# Mutating an antibody against an Immunity protein 35 domain-containing protein

Target, an Immunity protein 35 domain-containing protein from Actinomycetes: MTQDELELDMRRLNLPTFAYSLGSDRDEAYCLTHEADGWHVYYSERGNRNSEEVFSTEAAACARLRERVLSDGAVRQWMSGHGNP

Starting antibody Fv, with heavy (HC) and light (LC) chains each numbered sequentially: VH: QVQLLQGGAGLLKPSETLSLTCAVYGGSLNGFLWSWIRQPPGKGLEWIGEINPFGITFYNPSLESRISISVDTSKNQVFLRVRFVTAADTAVYFCSGLSFSGEKNPLVNIWGQGTMVTVSS VL: DIVMTQSPLSLPVTPGEPASISCRSSQSLRESRGKISVVWYLQKPGQAPHLLIYLNSKRASGVPGRFSGSGSGTDFTLKISRVEVEDVGVYYCMQDWQVTLTFGQGTKLEIK

In silico complex, binder last:
């Protein structure tokens, strides 16, 4: 799974786009970046990288980012409010 | 390999409720988006709606007031109900599953065989 | 809703020759990262549709290399570099940029 496929997947799930950032850092979001030492997954907050994890493959990082976004309580609450009855 | 088998009523009278099933074999409902798509005879495809892995539904606004989509995880089945049918609801109805779960070929898209539904005039 | 408009609606071809199917959206499908949410399906006679192309240009598993998708903005194209007899059927474009998914009218590809 590539970042483009991950974004399509998360958008089809109707996840809030403000909750994640693929390819760059964004404050108050789960971020995935490709850096010299691998693929980084973390939560960005006021210039800090919280619970940062590094992966050797794009696929592993994408799977982990997806898991973290979907496990977030605020994201889950937002999802429950944005579908048909 | 996941396979879909469709069932349900084929001939209805106006105002009746259409009830269709989609049974999932060779895998789990988990992790799939399940969609219903219909095709009137000799015409194109129309998306009816979908249900995501978290049970959240999204419906075509033109049909929203009359449809419901649900799952039964214990029976590994997806359901479509269309209330107050008319002749305009005559179509082949397909269920379809979508998942981003494979490593080498991450997108999996599967379709049922289709169920012809005829609503008498 | 986004309207998807296909042309041609009927496409007779000779086996071995190229084919091109156009799809136009009523509004731009470009996302913030420049990705394009266009899907192509083939419905062979008597069958359910099956996926050919997603994300405008990515071939689904098992789709032959003679199929390619391209385009940007509002104009998208499916190309078959060399049509084979098994390619007959109705081709649909679809947008999955919005929650409400919409299909083109279909293009029937036939052998001359």
């Amino acid at each position: 799974m590539t970042q483009d496929e991950l974004e399509l997947d998360m958008r089809r799930l109707n996840l809030p786009t403000f909750a994640y950032s693929l390819g760059s850092d964004r404050d108050e979001a789960y971020c995935l970046t490709h850096e010299a030492d691998g693929w980084h997954v973390y939560y960005s907050e006021r210039g800090n990288r919280n619970s940062e994890e590094v992966f050797s493959t794009e696929a592993a990082a994408c799977a982990r980012l997806r898991e973290r976004v979907l496990s977030d309580g605020a994201v889950r609450q937002w999802m429950s409010g944005h579908g048909n009855p | 390999q996941v396979q879909l088998l469709q069932g349900g009523a084929g001939l209805l009278k106006p105002s009746e409720t259409l009830s269709l099933t989609c049974a999932v074999y060779g895998g789990s409902l988990n992790g799939f988006l399940w969609s219903w798509i219909r095709q009137p005879p000799g015409k194109g495809l129309e998306w009816i709606g979908e249900i995501n892995p978290f049970g959240i539904t999204f419906y075509n606004p033109s049909l929203e007031s009359r449809i419901s989509i649900s799952v039964d995880t214990s029976k590994n089945q997806v359901f479509l109900r269309v209330r107050f049918v008319t002749a305009a609801d005559t179509a082949v109805y397909f269920c379809s599953g979508l998942s981003f779960s494979g490593e080498k070929n991450p997108l999996v898209n599967i379709w049922g065989q289709g169920t012809m539904v005829t609503v008498s005039s | 809703d986004i309207v998807m408009t296909q042309s041609p609606l009927s496409l007779p071809v000779t086996p071995g020759e190229p084919a091109s199917i156009s799809c136009r959206s009523s509004q731009s499908l470009r996302e913030s990262r420049g990705k394009i949410s266009v899907v192509w399906y083939l419905q062979k006679p008597g069958q359910a549709p099956h996926l050919l192309i997603y994300l405008n240009s990515k071939r689904a598993s098992g789709v032959p290399g003679r199929f390619s998708g391209s385009g940007s903005g509002t104009d998208f194209t499916l190309k078959i570099s060399r049509v084979e007899v098994e390619d007959v059927g109705v081709y649909y474009c679809m947008q999955d940029w919005q929650v409400t998914l919409t299909f083109g009218q279909g293009t029937k590809l036939e052998i001359k």

All structures and outcomes here are computed, not measured, and real binding may differ.

## 1. HC E50D/F58V/L98K/P106L

The starting antibody is the first reference. HC Glu50 forms a salt bridge with target Arg12, which HC Leu98 grazes. HC Phe58 packs against target Asn14 and Gly83, and HC Pro106 against Met1 and Glu5. What happens when all four change?

Prediction: The mutant is a much poorer predicted binder, with no reliable pose. Shortening the acid and adding a positive charge near Arg12 could both hurt, but the mutations cannot be judged separately.

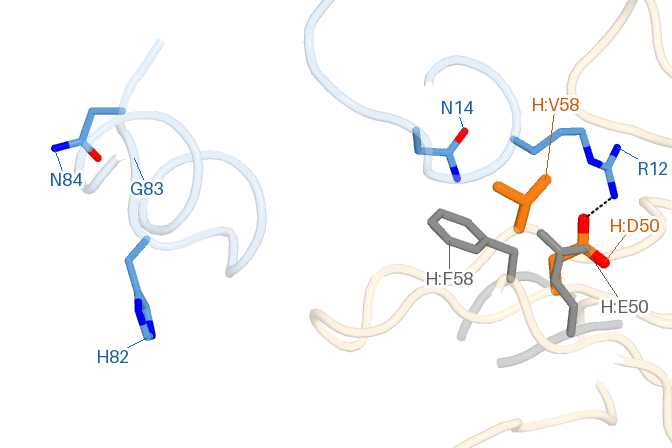
HC F58V and E50D near target Arg12, Asn14 and Gly83, with old side chains gray, new ones orange and target residues blue. Dashes in these pictures mark polar contacts in a single prediction; a bond that most other predictions lack is treated as absent in the text.

## 2. HC E50R/N52F/F100V and LC R33K

HC Glu50 pairs with target Arg12, HC Asn52 brushes Leu13 and Met79, and HC Phe100 rests on Glu5, Leu8 and Asp9. LC Arg33 forms salt bridges with target Asp4 and Glu7. How does this combination fare?

Prediction: Predicted binding is much weaker, and the antibody cannot be placed with confidence. Charge repulsion between HC Arg50 and target Arg12 is one plausible cause.

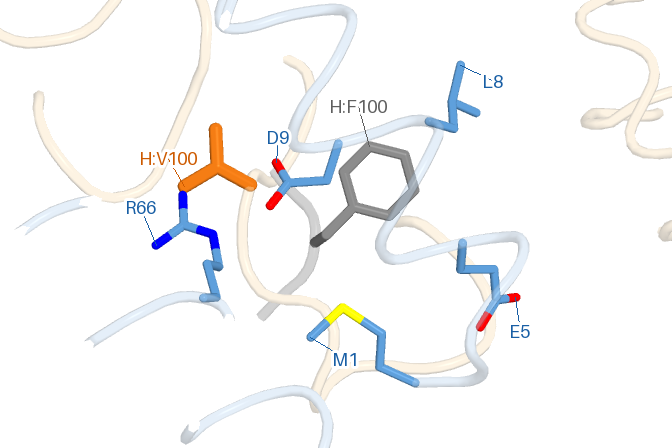
HC F100V, overlaid on the reference pose, near target Glu5, Leu8 and Asp9.

## 3. HC T57K

HC Thr57 hydrogen-bonds to the backbone of target Asn84 through both its own backbone and its side chain. What does lysine do here?

Prediction: Predicted binding is essentially unchanged, so the reference stays. Only the bond between backbones survives, suggesting that the threonine hydroxyl contributes little.

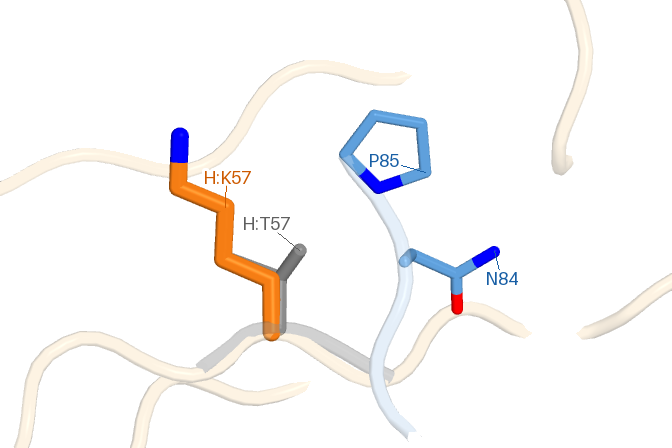
HC T57K beside target Asn84 and Pro85.

## 4. LC E31T

LC Glu31 packs against target Arg11 and forms a salt bridge with it, while lying near the like-charged Glu7. How does a neutral residue compare?

Prediction: Predicted binding is stronger, and this mutant becomes the reference. LC Thr31 hydrogen-bonds to Glu7 and packs against both target residues. Nearby, LC Arg33 trades its salt bridge with Glu7 for a hydrogen bond from its backbone. Replacing repulsion with a hydrogen bond probably outweighs the lost charge pairing.

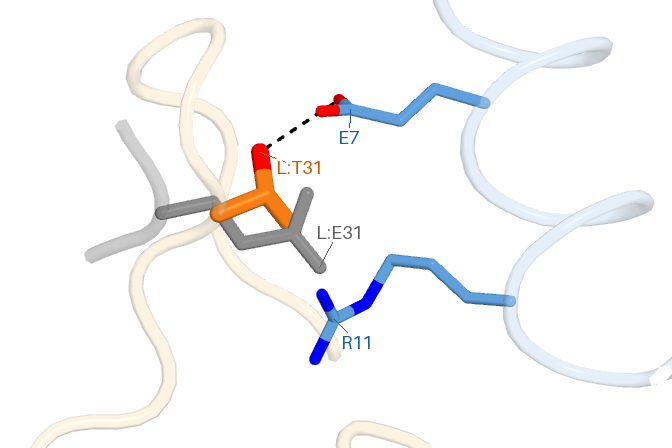
LC E31T with target Glu7 and Arg11.

## 5. HC L33Y

HC Leu33, in the first heavy-chain binding loop, packs against target Arg12. What follows from a larger, aromatic side chain?

Prediction: The mutant is a better predicted binder and takes over as the reference. HC Tyr33 packs against target Arg12 and Leu13 and hydrogen-bonds to the side chain and backbone of Asp9. LC Asp96 also gains a salt bridge with Arg12. Tyrosine seems to suit this helix because its ring covers nonpolar surface while its hydroxyl reaches polar partners.

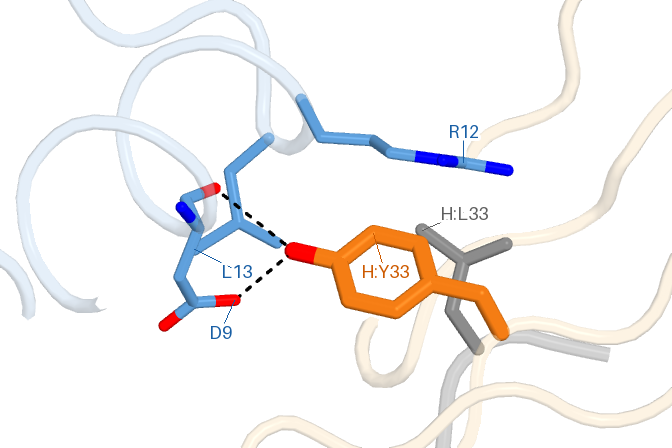
HC L33Y with target Asp9, Arg12 and Leu13.

## 6. HC P106G

In the current reference, HC Pro106 has no lasting contact with the target. Does swapping a rigid residue for a flexible one matter?

Prediction: There is no appreciable change in predicted binding, and proline stays. HC Gly106 only grazes target Glu5, so this position appears peripheral.

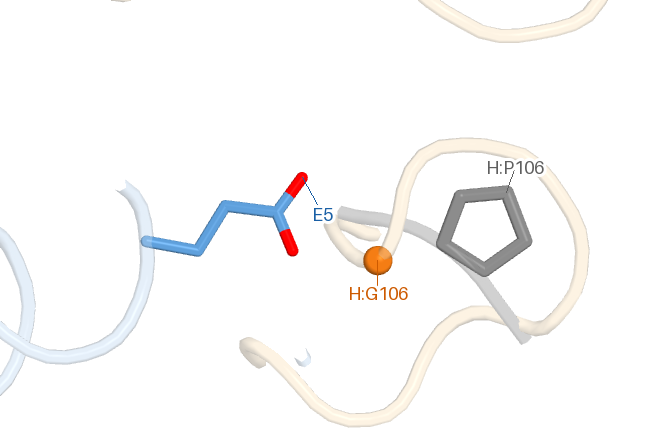
HC P106G near target Glu5.

## 7. LC Y54R

LC Tyr54, a framework residue, packs against target Glu5 and hydrogen-bonds to it. What if a positive charge faces this acid?

Prediction: Predicted binding is far weaker. LC Arg54 does form a salt bridge with Glu5, but contacts elsewhere shift: LC Thr31 stops packing on target Arg11, and LC Lys58 loses a salt bridge with Asp4. The ring may help seat the target helix in a way that charge cannot.

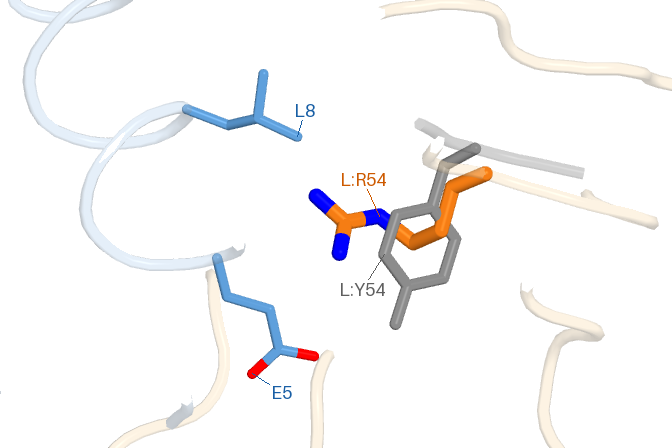
LC Y54R with target Glu5 and Leu8.

## 8. HC S35N

HC Ser35 makes only glancing contact with target Arg12. What does a slightly larger polar residue change?

Prediction: Predicted binding holds about level, and the reference is kept. HC Asn35 is just as marginal. HC Glu50 and LC Leu101 gain packing on Arg12 while HC Leu98 loses it, apparently an even exchange.

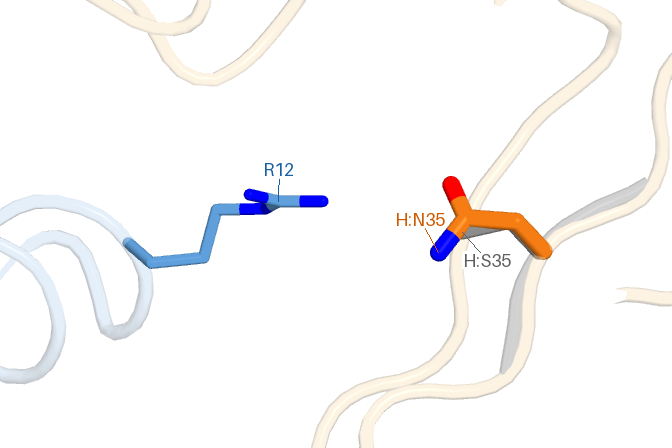
HC S35N near target Arg12.

## 9. HC Y33R/E50V/Y59R and LC V99R

HC Tyr33 contacts target Asp9, Arg12 and Leu13, HC Glu50 pairs with Arg12, and HC Tyr59 rests on Asn84. LC Val99 packs against target Arg12 and Asn14. How do three arginines and a valine compare?

Prediction: This is a far poorer predicted binder, and no dependable pose emerges. Surrounding Arg12 with positive charge while removing an acidic partner is a likely reason, though no single mutation can be blamed.

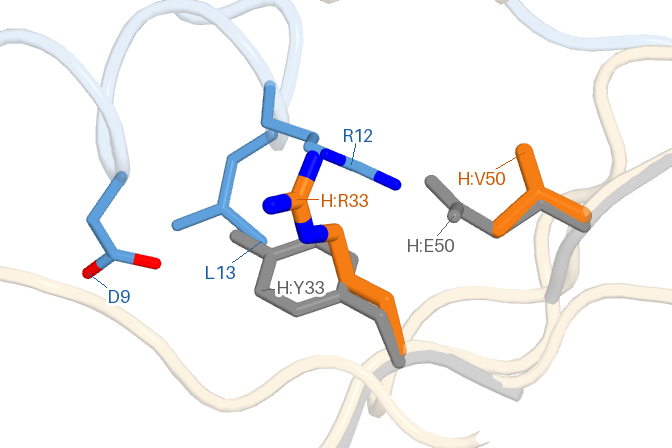
HC Y33R/E50V, overlaid on the reference pose, near target Asp9, Arg12 and Leu13.

## 10. LC Y54S

LC Tyr54 offers target Glu5 both ring packing and a hydrogen bond. What happens with a hydroxyl on a much shorter side chain?

Prediction: Predicted binding is again much weaker. LC Ser54 makes no stable target contact, and LC Thr31 and Lys58 lose the same contacts as with arginine. Together, the two mutants suggest that tyrosine's shape and reach both matter.

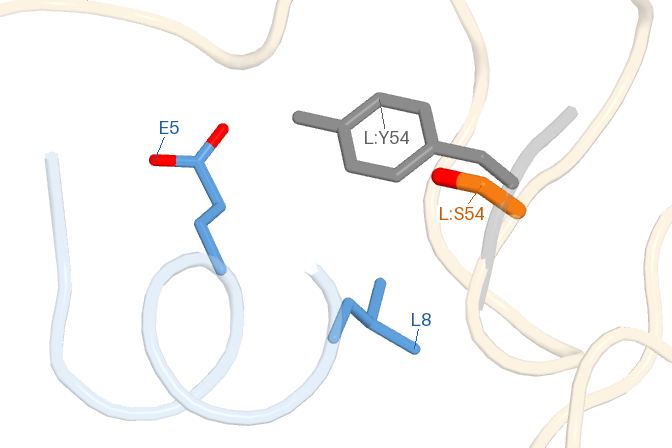
LC Y54S with target Glu5 and Leu8.

## 11. HC E50Y

HC Glu50 forms a salt bridge with target Arg12. How does an aromatic partner for that arginine compare?

Prediction: The mutant is a poorer predicted binder. HC Tyr50 packs against Arg12 and hydrogen-bonds to its backbone, but the salt bridge is gone, and HC Leu98 and LC Val99 no longer pack there. This isolated change suggests that Arg12 is better served by an opposite charge.

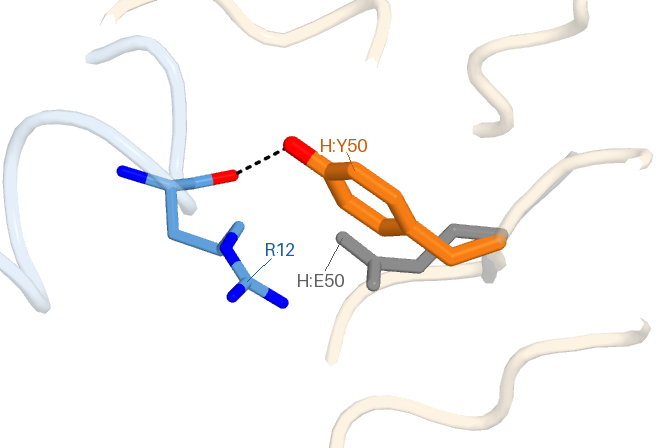
HC E50Y with target Arg12.

## 12. LC S37Y

LC Ser37 lightly touches target Leu8 and Arg11. What does a bulky ring do in this space?

Prediction: Predicted binding is weaker. LC Tyr37 packs against both residues and hydrogen-bonds to target Glu7, but LC Thr31 loses its hydrogen bond and packing with Glu7. The new ring seems to gain its contacts at a useful neighbor's expense.

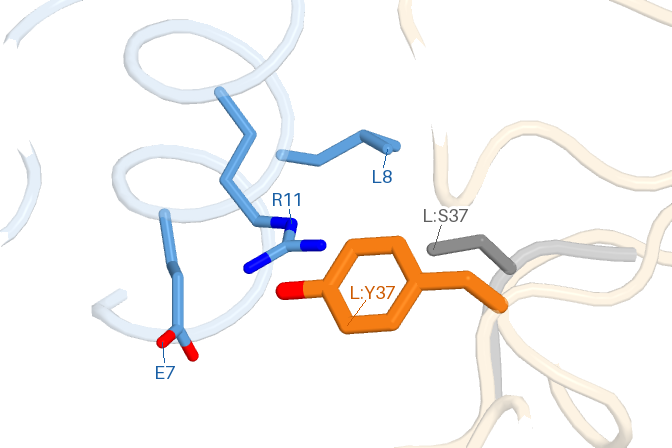
LC S37Y with target Glu7, Leu8 and Arg11.

## 13. HC F58N

HC Phe58 lies against target loop residues Asn14 and Gly83. What is the effect of a smaller, polar side chain?

Prediction: The change yields a poorer predicted binder. HC Asn58 holds no consistent target contact. Although these loop residues are not strongly hydrophobic, they appear to benefit from a broad ring to rest on.

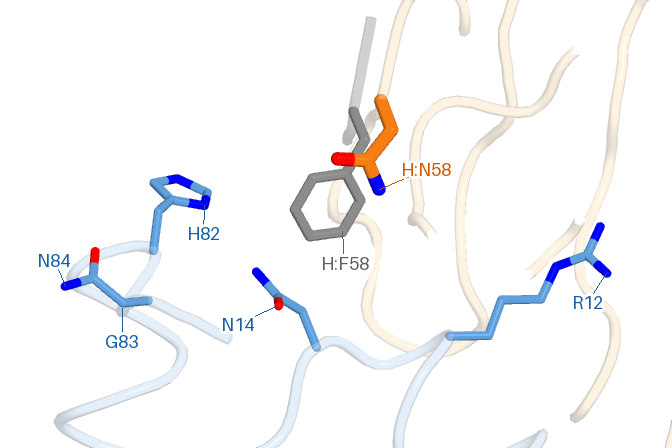
HC F58N near target Asn14 and Gly83.

## 14. HC S35K/F58L and LC T31A/R33S

HC Ser35 grazes target Arg12, and HC Phe58 packs on Asn14 and Gly83. LC Thr31 hydrogen-bonds to target Glu7 and packs on Glu7 and Arg11. LC Arg33 pairs with target Asp4 and Glu7 and also contacts Gln3 and Leu22. What do these four mutations do together?

Prediction: Predicted binding is much weaker. HC Lys35 has no stable contact, HC Leu58 only skims Arg12, and LC Ala31 only skims Glu7. LC Ser33 hydrogen-bonds to Glu7 but cannot form salt bridges. Several losses probably add up, in unknown shares.

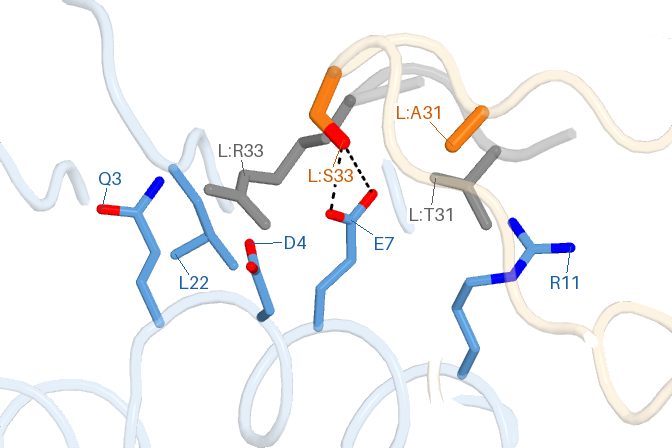
LC T31A/R33S near target Asp4, Glu7, Arg11 and Leu22.

## 15. HC Y59H/S101A/G102E and LC V99A

HC Tyr59 rests on target Asn84, while HC Ser101 and Gly102 brush Met1. LC Val99 packs against target Arg12 and Asn14. How does the interface respond?

Prediction: The result is a much poorer predicted binder. HC His59 still packs on Asn84, but HC Ala101 and Glu102 make no lasting contact, and LC Ala99 only grazes Arg12. Lost valine packing or a less flexible heavy-chain loop may contribute, though the contacts do not fully explain so large a drop.

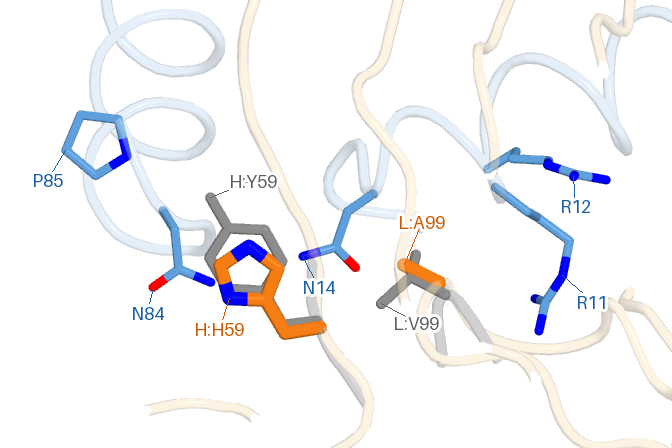
LC V99A and HC Y59H near target Arg12, Asn14 and Asn84.

## 16. HC F54L/S101G and LC S32G/W97Y

HC Phe54 packs against target Leu13, Leu70 and Met79, and HC Ser101 brushes Met1. LC Ser32 grazes target Glu7, while LC Trp97 packs on Arg11 and hydrogen-bonds to it through its own backbone. What follows when all four become smaller?

Prediction: Predicted binding is stronger, making this mutant the reference. HC Leu54 keeps Leu13 and Leu70 but not Met79, LC Tyr97 preserves the Arg11 contacts, and both glycines remain marginal. HC Pro53 gains packing on target Leu13, and HC Glu103 on Ala59 and Ala60. The loops may settle more comfortably, but no one mutation can take the credit.

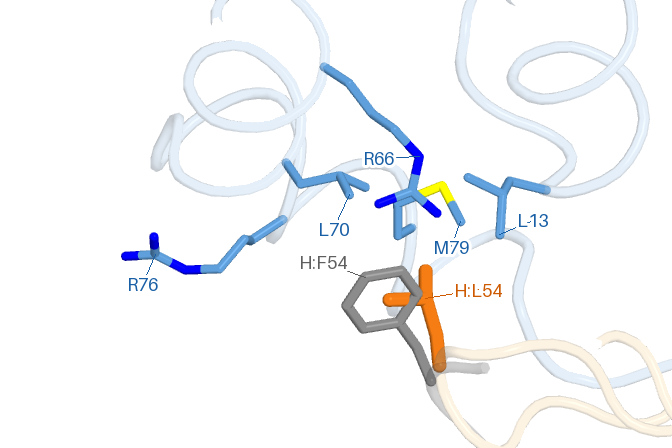
HC F54L with target Leu13, Leu70 and Met79.

## 17. HC G102W and LC R33F/L55R/L101W

HC Gly102 shares a backbone hydrogen bond with target Met1. LC Arg33 pairs with target Asp4 and Glu7 and contacts Leu22. LC Leu55 packs on target Asp4 and Leu8, and LC Leu101 grazes Arg12. What do three aromatic residues and an arginine do here?

Prediction: Predicted binding is far weaker, with no trustworthy pose. Crowding and the loss of LC Arg33's salt bridges are plausible but unseparated causes.

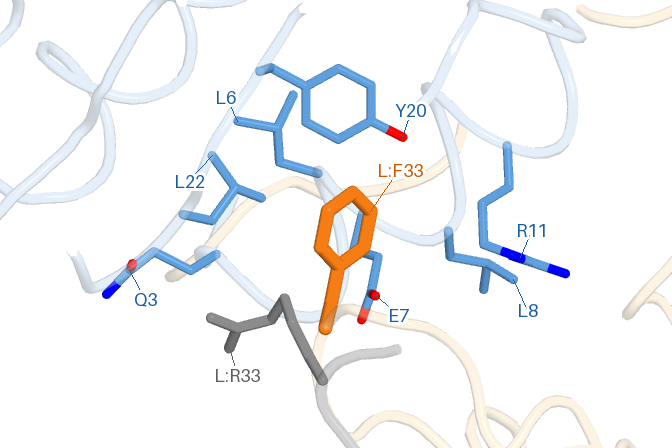
LC R33F, overlaid on the reference pose, near target Glu7, Arg11 and Leu22.

## What the target wants from a binder

The best design is mutant 16, carrying HC L33Y/F54L/S101G and LC E31T/S32G/W97Y. It has a confidently modelled interface and is a far better predicted binder than the starting antibody.

Final sequence: VH: QVQLLQGGAGLLKPSETLSLTCAVYGGSLNGFYWSWIRQPPGKGLEWIGEINPLGITFYNPSLESRISISVDTSKNQVFLRVRFVTAADTAVYFCSGLSFGGEKNPLVNIWGQGTMVTVSS VL: DIVMTQSPLSLPVTPGEPASISCRSSQSLRTGRGKISVVWYLQKPGQAPHLLIYLNSKRASGVPGRFSGSGSGTDFTLKISRVEVEDVGVYYCMQDYQVTLTFGQGTKLEIK

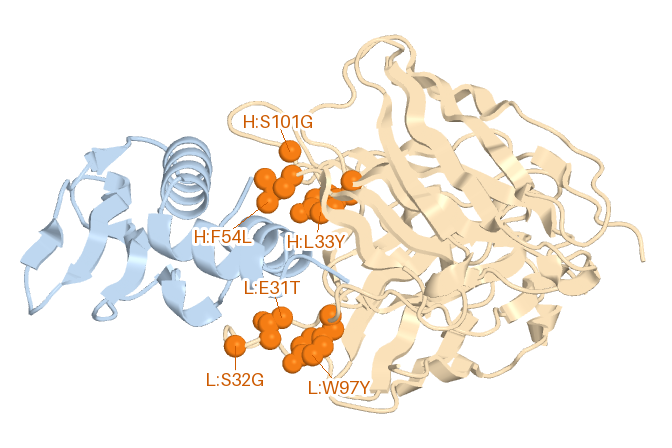
The final complex, with the target pale blue, the antibody pale orange and the side chains that differ from the start as orange spheres.

The target helix spanning Gln3 to Leu13 carries most of the interface. At its acidic end, the predictions favor LC Tyr54 against Glu5 and a small, neutral hydrogen-bonding residue, LC Thr31, between Glu7 and Arg11. The best design also keeps positive charges here, with LC Arg33 and Lys35 pairing with target Asp4, and LC Arg33 with Glu7.

Farther along, the predictions favor HC Tyr33 across target Asp9, Arg12 and Leu13, acidic HC Glu50 opposite Arg12, and aromatic HC Phe58 against Asn14. Nonpolar packing from HC Leu54, HC Phe100, LC Leu55 and LC Val99 rounds out the interface, although none is tested alone. HC positions 35, 57 and 106 tolerate the single mutations tried.

The predictions argue against an acid beside target Glu7, bulk at LC position 37, and giving up HC Glu50 or the rings of LC Tyr54 and HC Phe58. Added positive charge around target Arg12 also looks unfavorable, though that evidence comes only from combined mutations.